# Designing a minibinder for ThiamineS protein

Target, ThiamineS protein from Methanosarcinales: MDMNRKNDITVDVKIVPDDNSEQSVNIEKGATYEDLLKKLDINEESVIVLNDGNATPIDGVIESGKIQVLKITSGG

Starting binder: SRAEVERQARRVEELARQVPGFSLRIDVRGATLAFTLYHRGRPIMRLPYILPPEGLSEAEIFRNLAGILEMLLKLARRRIARANQ

Structure prediction before any mutation:
């Protein structure tokens, strides 16, 4: 029995401004945006996450929608 | 419309100017908005944002841009606090 398949959700993720970064990602139900970022090997301190255009804290639970990961570049 | 986006970008820039030591610039290029957050006159963070193709009301534009500013300020304060340790 594949427990993760029964408890998985699929989310659409786009990493901005990366070209051709749209992907579908399987992640377990109840996962946070922080968990998603870890799966994608993205440093949580280097991005802002949007869910359907709304900025969200990374400790929020992913429910549904289109996720954008906006890459912050340091000024200077 | 472009005019609506520009109005809300300028509005959010004004909100940022009210936070001591910070200012924000939002450069509008079609559907792409480039945020630059400044602290004490130095650019410290840059962030692109893409408007959804279905369009947004003017209120929704403001809410989304202000939400991004809020998160940028939160991250910036965290980085500044760590740098002072």
């Amino acid at each position: 029995m594949d427990m993760n398949r029964k408890n998985d959700i699929t989310v659409d993720v786009k990493i901005v401004p990366d070209d051709n970064s749209e992907q579908s990602v399987n992640i377990e139900k109840g996962a946070t945006y922080e968990d998603l970022l870890k799966k994608l090997d993205i440093n949580e301190e280097s991005v802002i996450v949007l869910n359907d255009g709304n900025a969200t804290p990374i400790d929020g639970v992913i429910e549904s929608g289109k996720i954008q990961v906006l890459k912050i570049t340091s000024g200077g | 419309s472009r005019a609506e986006v520009e109005r809300q970008a300028r509005r959010v820039e004004e909100l940022a100017r009210q936070v001591p030591g910070f200012s924000l610039r939002i450069d509008v290029r079609g559907a792409t908005l480039a945020f630059t957050l400044y602290h004490r006159g130095r650019p410290i963070m840059r962030l692109p944002y893409i408007l959804p193709p279905e369009g947004l009301s003017e209120a929704e534009i403001f809410r989304n841009l202000a939400g991004i500013l809020e998160m940028l300020l939160k991250l910036a304060r965290r980085r500044i606090a760590r740098a002072n340790q």

Every structure, gain, loss and tie described here is computed rather than measured.

## Step 1

Do the binder mutations arginine 46 to serine, alanine 66 to serine and leucine 75 to lysine make a better, worse or equivalent design?

Result: A better binder is predicted, and it becomes the parent for further mutations.

Leu75 only grazes the target. Lys75 packs against target Ile48 and Ile72, while its amine hydrogen-bonds to the backbone of target Glu44 and Val47. This plausibly outweighs the contacts binder Arg79 and Arg82 lose with target Glu45, although lysine is not tested alone. Ser46 keeps a backbone bond to target Thr73, and Ser66 makes no lasting contact.

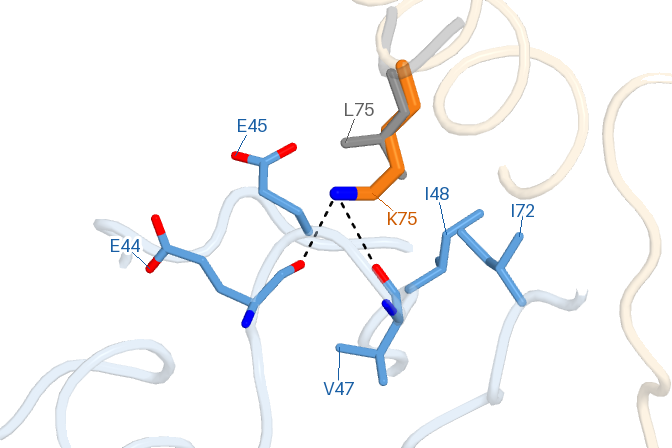
Leucine 75 to lysine near target Glu44, Val47, Ile48 and Ile72, with the old side chain gray, the new orange and the target blue. Dashes in these pictures mark polar contacts in a single prediction; the text goes by what most predictions agree on, which may be fewer bonds.

## Step 2

Would serine 46 to isoleucine, arginine 63 to threonine, lysine 75 to valine and arginine 82 to tyrosine compromise the binder's hold?

Result: Yes, the predicted hold is far weaker. The parent stays.

Val75 still touches target Ile72 but has no amine to bond with the target backbone. Thr63 also gives up a hydrogen bond to target Asn54. Both losses may contribute.

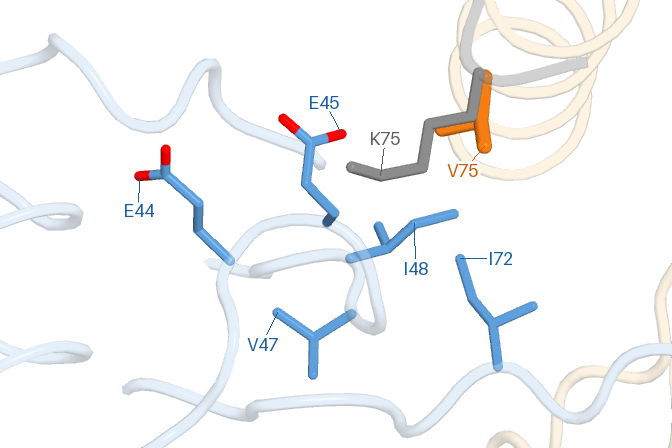
Lysine 75 to valine near target Glu44, Val47 and Ile72.

## Step 3

Should we worry that proline 48 to tyrosine and methionine 71 to glutamine might wreck binding?

Result: No, they are predicted to enhance it, and both carry forward.

Tyr48 rests on target Pro17, giving up proline's contact with target Val16. Gln71 keeps target Ile48 and adds Ala55. Binder Pro43 now forms a backbone bond with target Gly76, so longer strand pairing may help.

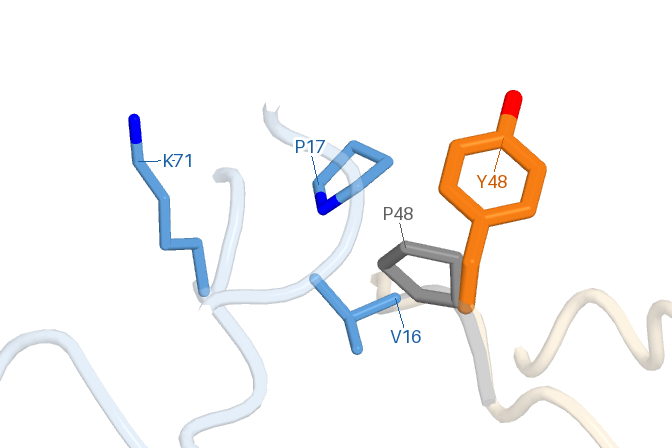
Proline 48 to tyrosine near target Val16, Pro17 and Lys71.

## Step 4

Will the target be bound less tightly after leucine 47 to glutamate, tyrosine 48 to phenylalanine and arginine 63 to tryptophan?

Result: Yes, far less tightly by prediction. The parent stays.

No reliable bound arrangement emerges. The parent's Leu47 sits among target Ile48, Leu70 and Ile72, so burying a charge in that hydrophobic patch is a likely cause.

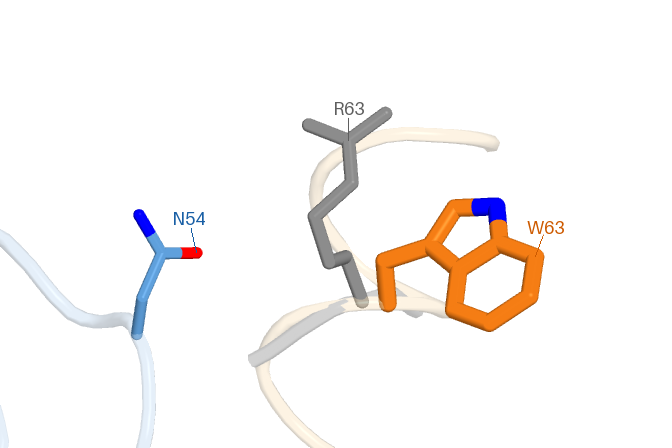
Arginine 63 to tryptophan near target Asn54, overlaid on the parent's pose.

## Step 5

How do tyrosine 48 to phenylalanine, asparagine 64 to arginine, glutamine 71 to threonine and arginine 77 to lysine rate: better, worse or equivalent?

Result: Predicted binding is roughly equivalent, so the parent stays.

Phe48 still rests on target Pro17, suggesting the hydroxyl is dispensable. Arg64 adds a hydrogen bond to the backbone of target Asp52, while Thr71 loses target Ala55. These effects may cancel.

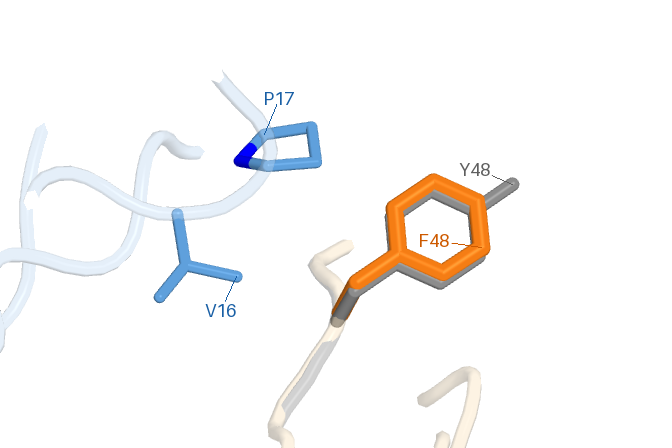
Tyrosine 48 to phenylalanine near target Val16 and Pro17.

## Step 6

Would tyrosine 49 to phenylalanine, isoleucine 50 to histidine, asparagine 64 to proline and leucine 72 to tyrosine loosen the hold?

Result: Yes, severely in the prediction. None is kept.

The variant cannot be placed with confidence. Pro64 may disrupt the binder's second helix, and Tyr72 may crowd target Ile48, where leucine fits.

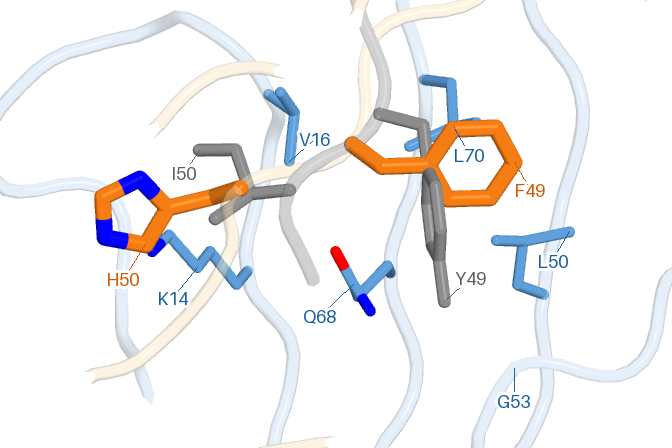
Tyrosine 49 to phenylalanine and isoleucine 50 to histidine near target Val16, Leu50 and Leu70, overlaid on the parent's pose.

## Step 7

Are tyrosine 48 to histidine, asparagine 64 to tyrosine and lysine 75 to histidine cause for worry?

Result: Yes, binding is predicted to worsen. The parent stays.

His48 leaves target Pro17. His75 still bonds to the target backbone, at Glu45 and Val47, but loses its packing against Ile48. New contacts from Tyr64 to target Asp52 and Asn54 apparently cannot compensate.

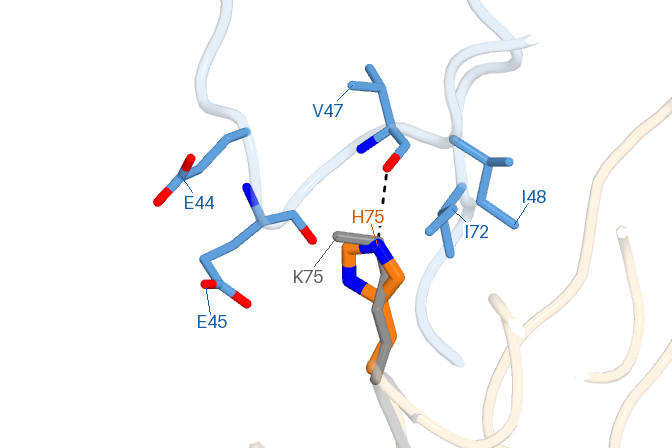
Lysine 75 to histidine near target Glu44, Glu45, Val47 and Ile48.

## Step 8

Will binding be looser after proline 43 to leucine, isoleucine 44 to threonine, glutamine 71 to arginine and leucine 72 to asparagine?

Result: Yes, it is computed to be much looser. The parent stays.

There is no dependable complex to inspect. The parent's residues 43 and 44 pair with target Gly76 and Gly75, while 71 and 72 cover target Ile48. Charged Arg71 and polar Asn72 may suit that hydrophobic side chain poorly.

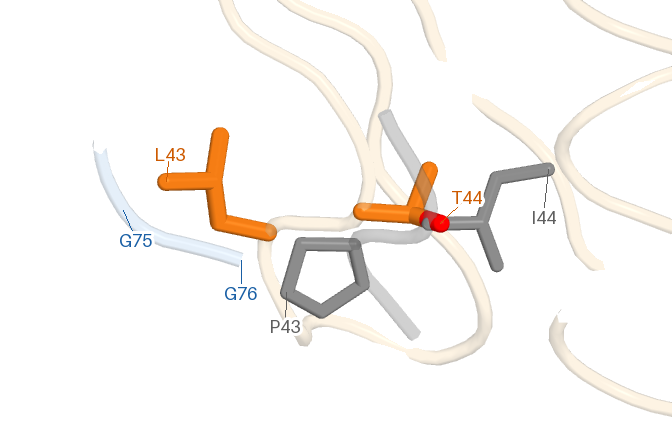
Isoleucine 44 to threonine and proline 43 to leucine near target Gly75 and Gly76.

## Step 9

Is the binder better, worse or equivalent with methionine 45 to threonine, tyrosine 48 to valine, arginine 63 to threonine and lysine 75 to glutamate?

Result: A far worse binder is predicted. None is kept.

Negatively charged Glu75 cannot donate lysine's hydrogen bonds to the target's backbone carbonyls. Thr45 keeps target Ile72, but the binder's backbone bonds to target Gly75 and Gly76 disappear, probably adding to the damage.

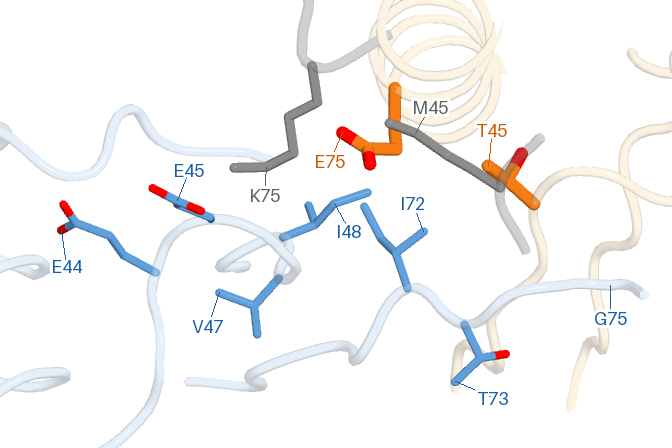
Lysine 75 to glutamate and methionine 45 to threonine near target Glu44, Val47 and Ile72.

## Step 10

Would serine 46 to glutamate, isoleucine 50 to arginine and isoleucine 68 to alanine compromise the hold?

Result: Yes, the modelled hold weakens greatly. The parent stays.

Glu46 preserves the backbone bond to target Thr73, so suspicion falls elsewhere. Arg50 abandons target Val16 and brings a positive charge near target Lys14. Little Ala68 loses isoleucine's packing against target Leu50 and Leu70.

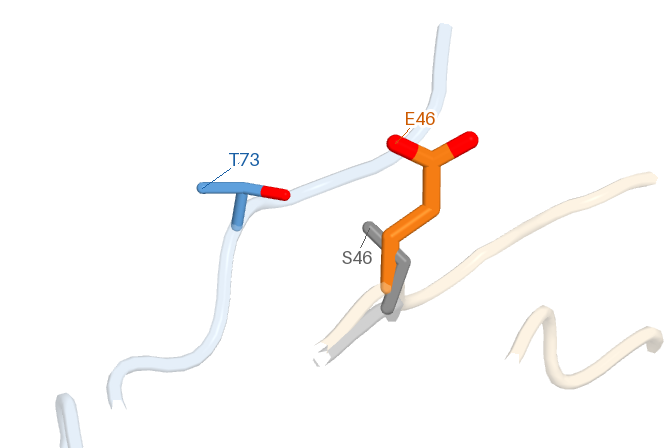
Serine 46 to glutamate beside target Thr73.

## Step 11

Should we worry about serine 46 to methionine, isoleucine 50 to leucine, arginine 78 to histidine and arginine 79 to lysine?

Result: No, predicted binding is about the same. The parent stays.

Met46 adds packing against target Thr73, and Leu50 trades target Val16 for Lys14 and Gln68. These contacts may offset the loss of Arg78's salt bridge to target Glu45 and Arg79's hydrogen bond to target Ser74.

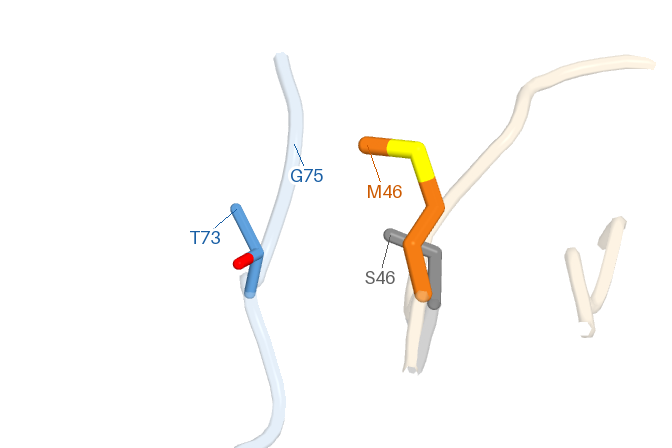
Serine 46 to methionine near target Thr73 and Gly75.

## Step 12

Will the target be held less tightly after tyrosine 38 to phenylalanine, isoleucine 61 to alanine, asparagine 64 to arginine and lysine 74 to isoleucine?

Result: No, more tightly by prediction. This becomes the parent.

Arg64 keeps target Gly53 and reaches the backbone of Asp52, but it does so in step 5 without a net gain. The other three make no steady target contact, and binder Tyr49 and Ile68 lose some packing. The contacts alone do not explain this improvement.

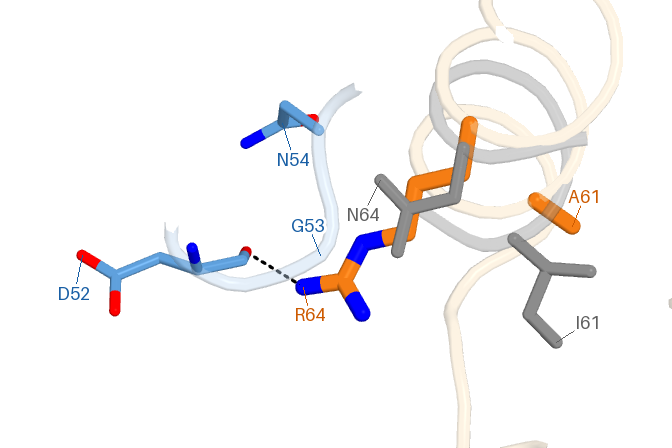
Asparagine 64 to arginine and isoleucine 61 to alanine, with target Asp52, Gly53 and Asn54.

## Step 13

Do isoleucine 44 to threonine, tyrosine 49 to threonine and arginine 64 to histidine give a better, worse or equivalent binder?

Result: The prediction is far worse. The parent stays.

Thr44 keeps its backbone bond to target Gly75. Thr49, however, trades target Leu50 for Leu70, and His64 bonds to target Gly53 instead of Asp52. Shorter reach at both positions may be costly.

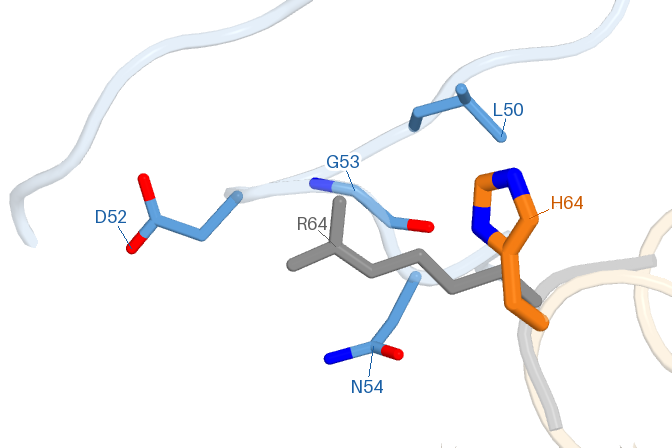
Arginine 64 to histidine near target Asp52 and Gly53.

## Step 14

Would tyrosine 49 to leucine, arginine 63 to lysine, glycine 67 to aspartate and leucine 72 to isoleucine weaken the hold?

Result: Yes, a weaker hold is expected. None is kept.

Leu49 only brushes target Leu50, Lys63 loses the hydrogen bond to target Asn54, and binder residue 72 loses target Ile72. Binder Leu47 also loses its packing, suggesting a generally poorer fit.

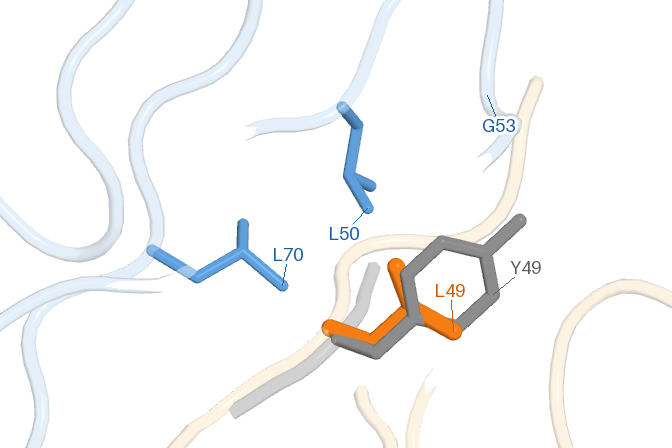
Tyrosine 49 to leucine near target Leu50 and Leu70.

## Step 15

Might leucine 47 to isoleucine, arginine 64 to leucine and lysine 75 to glutamate wreck binding?

Result: Yes, predicted binding falls sharply. The parent stays.

Ile47 shifts from target Ile48 toward Ile72, and Leu64 cannot hydrogen-bond to target Asp52. Glu75 again forfeits lysine's bonds and sits against target Glu45, where repulsion is plausible.

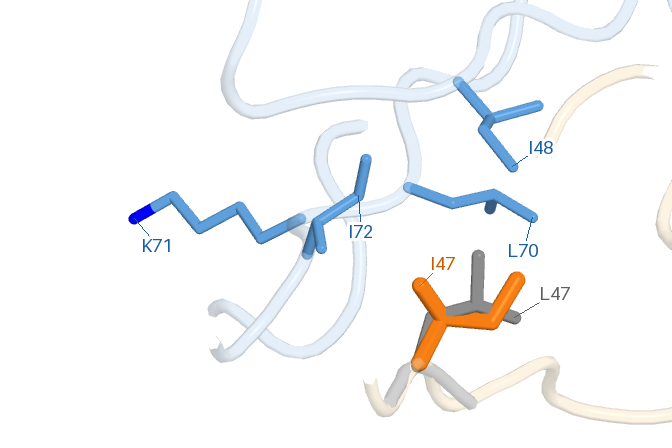
Leucine 47 to isoleucine near target Ile48, Leu70 and Ile72.

## Step 16

Will binding be less tight after leucine 47 to phenylalanine, tyrosine 49 to tryptophan, glutamine 71 to valine and leucine 72 to tryptophan?

Result: Yes, much less tight as modelled. The parent stays.

Phe47 gains target Ile72 and Trp49 gains target Leu70, while Val71 loses target Ile48 and Trp72 loses target Ile72. These exchanges hardly explain so large a drop, though three bulkier side chains may crowd the interface.

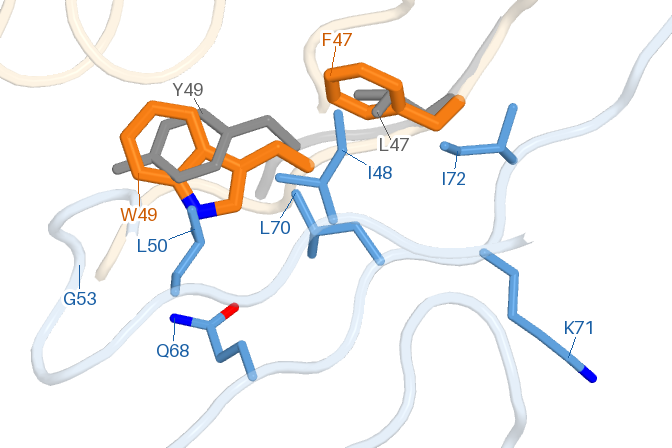
Leucine 47 to phenylalanine and tyrosine 49 to tryptophan near target Ile48, Leu50, Leu70 and Ile72.

## What this target wants

The best design combines steps 1, 3 and 12 and is predicted to bind far better than the start, with a confidently modelled interface.

Final binder: SRAEVERQARRVEELARQVPGFSLRIDVRGATLAFTLFHRGRPIMSLYYILPPEGLSEAEAFRRLSGILEQLLIKARRRIARANQ

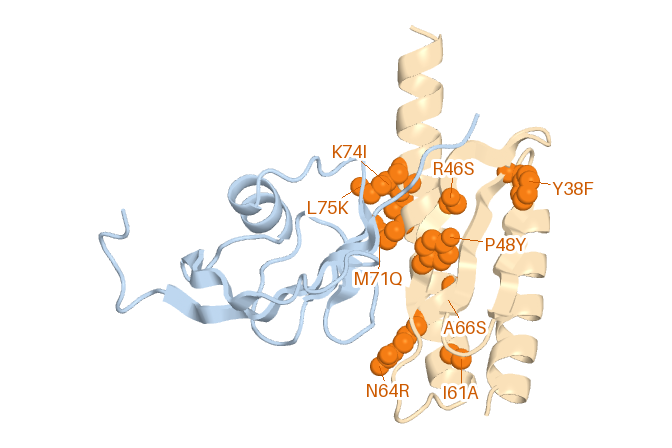
The final complex, with the target pale blue, the binder pale orange and side chains that differ from the start as orange spheres.

The predictions favor a binder strand whose residues 44 and 46 pair with the backbone of target Gly75 and Thr73, with latitude in the side chain at 46. Along this strand, hydrophobic Met45, Leu47, Tyr49 and Ile50 cover target Ile72, Ile48, Leu70, Leu50 and Val16, while tyrosine or phenylalanine at 48 meets target Pro17.

On the binder's helix, they favor Gln71 and Leu72 against target Ile48, and long hydrogen-bond donors for the target backbone: Lys75 for Glu44 and Val47, and perhaps Arg64 for Asp52. Binder Arg63, Arg78 and Arg79 add polar contacts, though the last two appear replaceable.

Because mutations always arrive in groups, individual blame is an inference. Still, the predictions argue against replacing binder Lys75 or Tyr49, placing a negative charge at 47 or a positive one at 50, putting proline in the helix, and crowding the hydrophobic patch with large rings.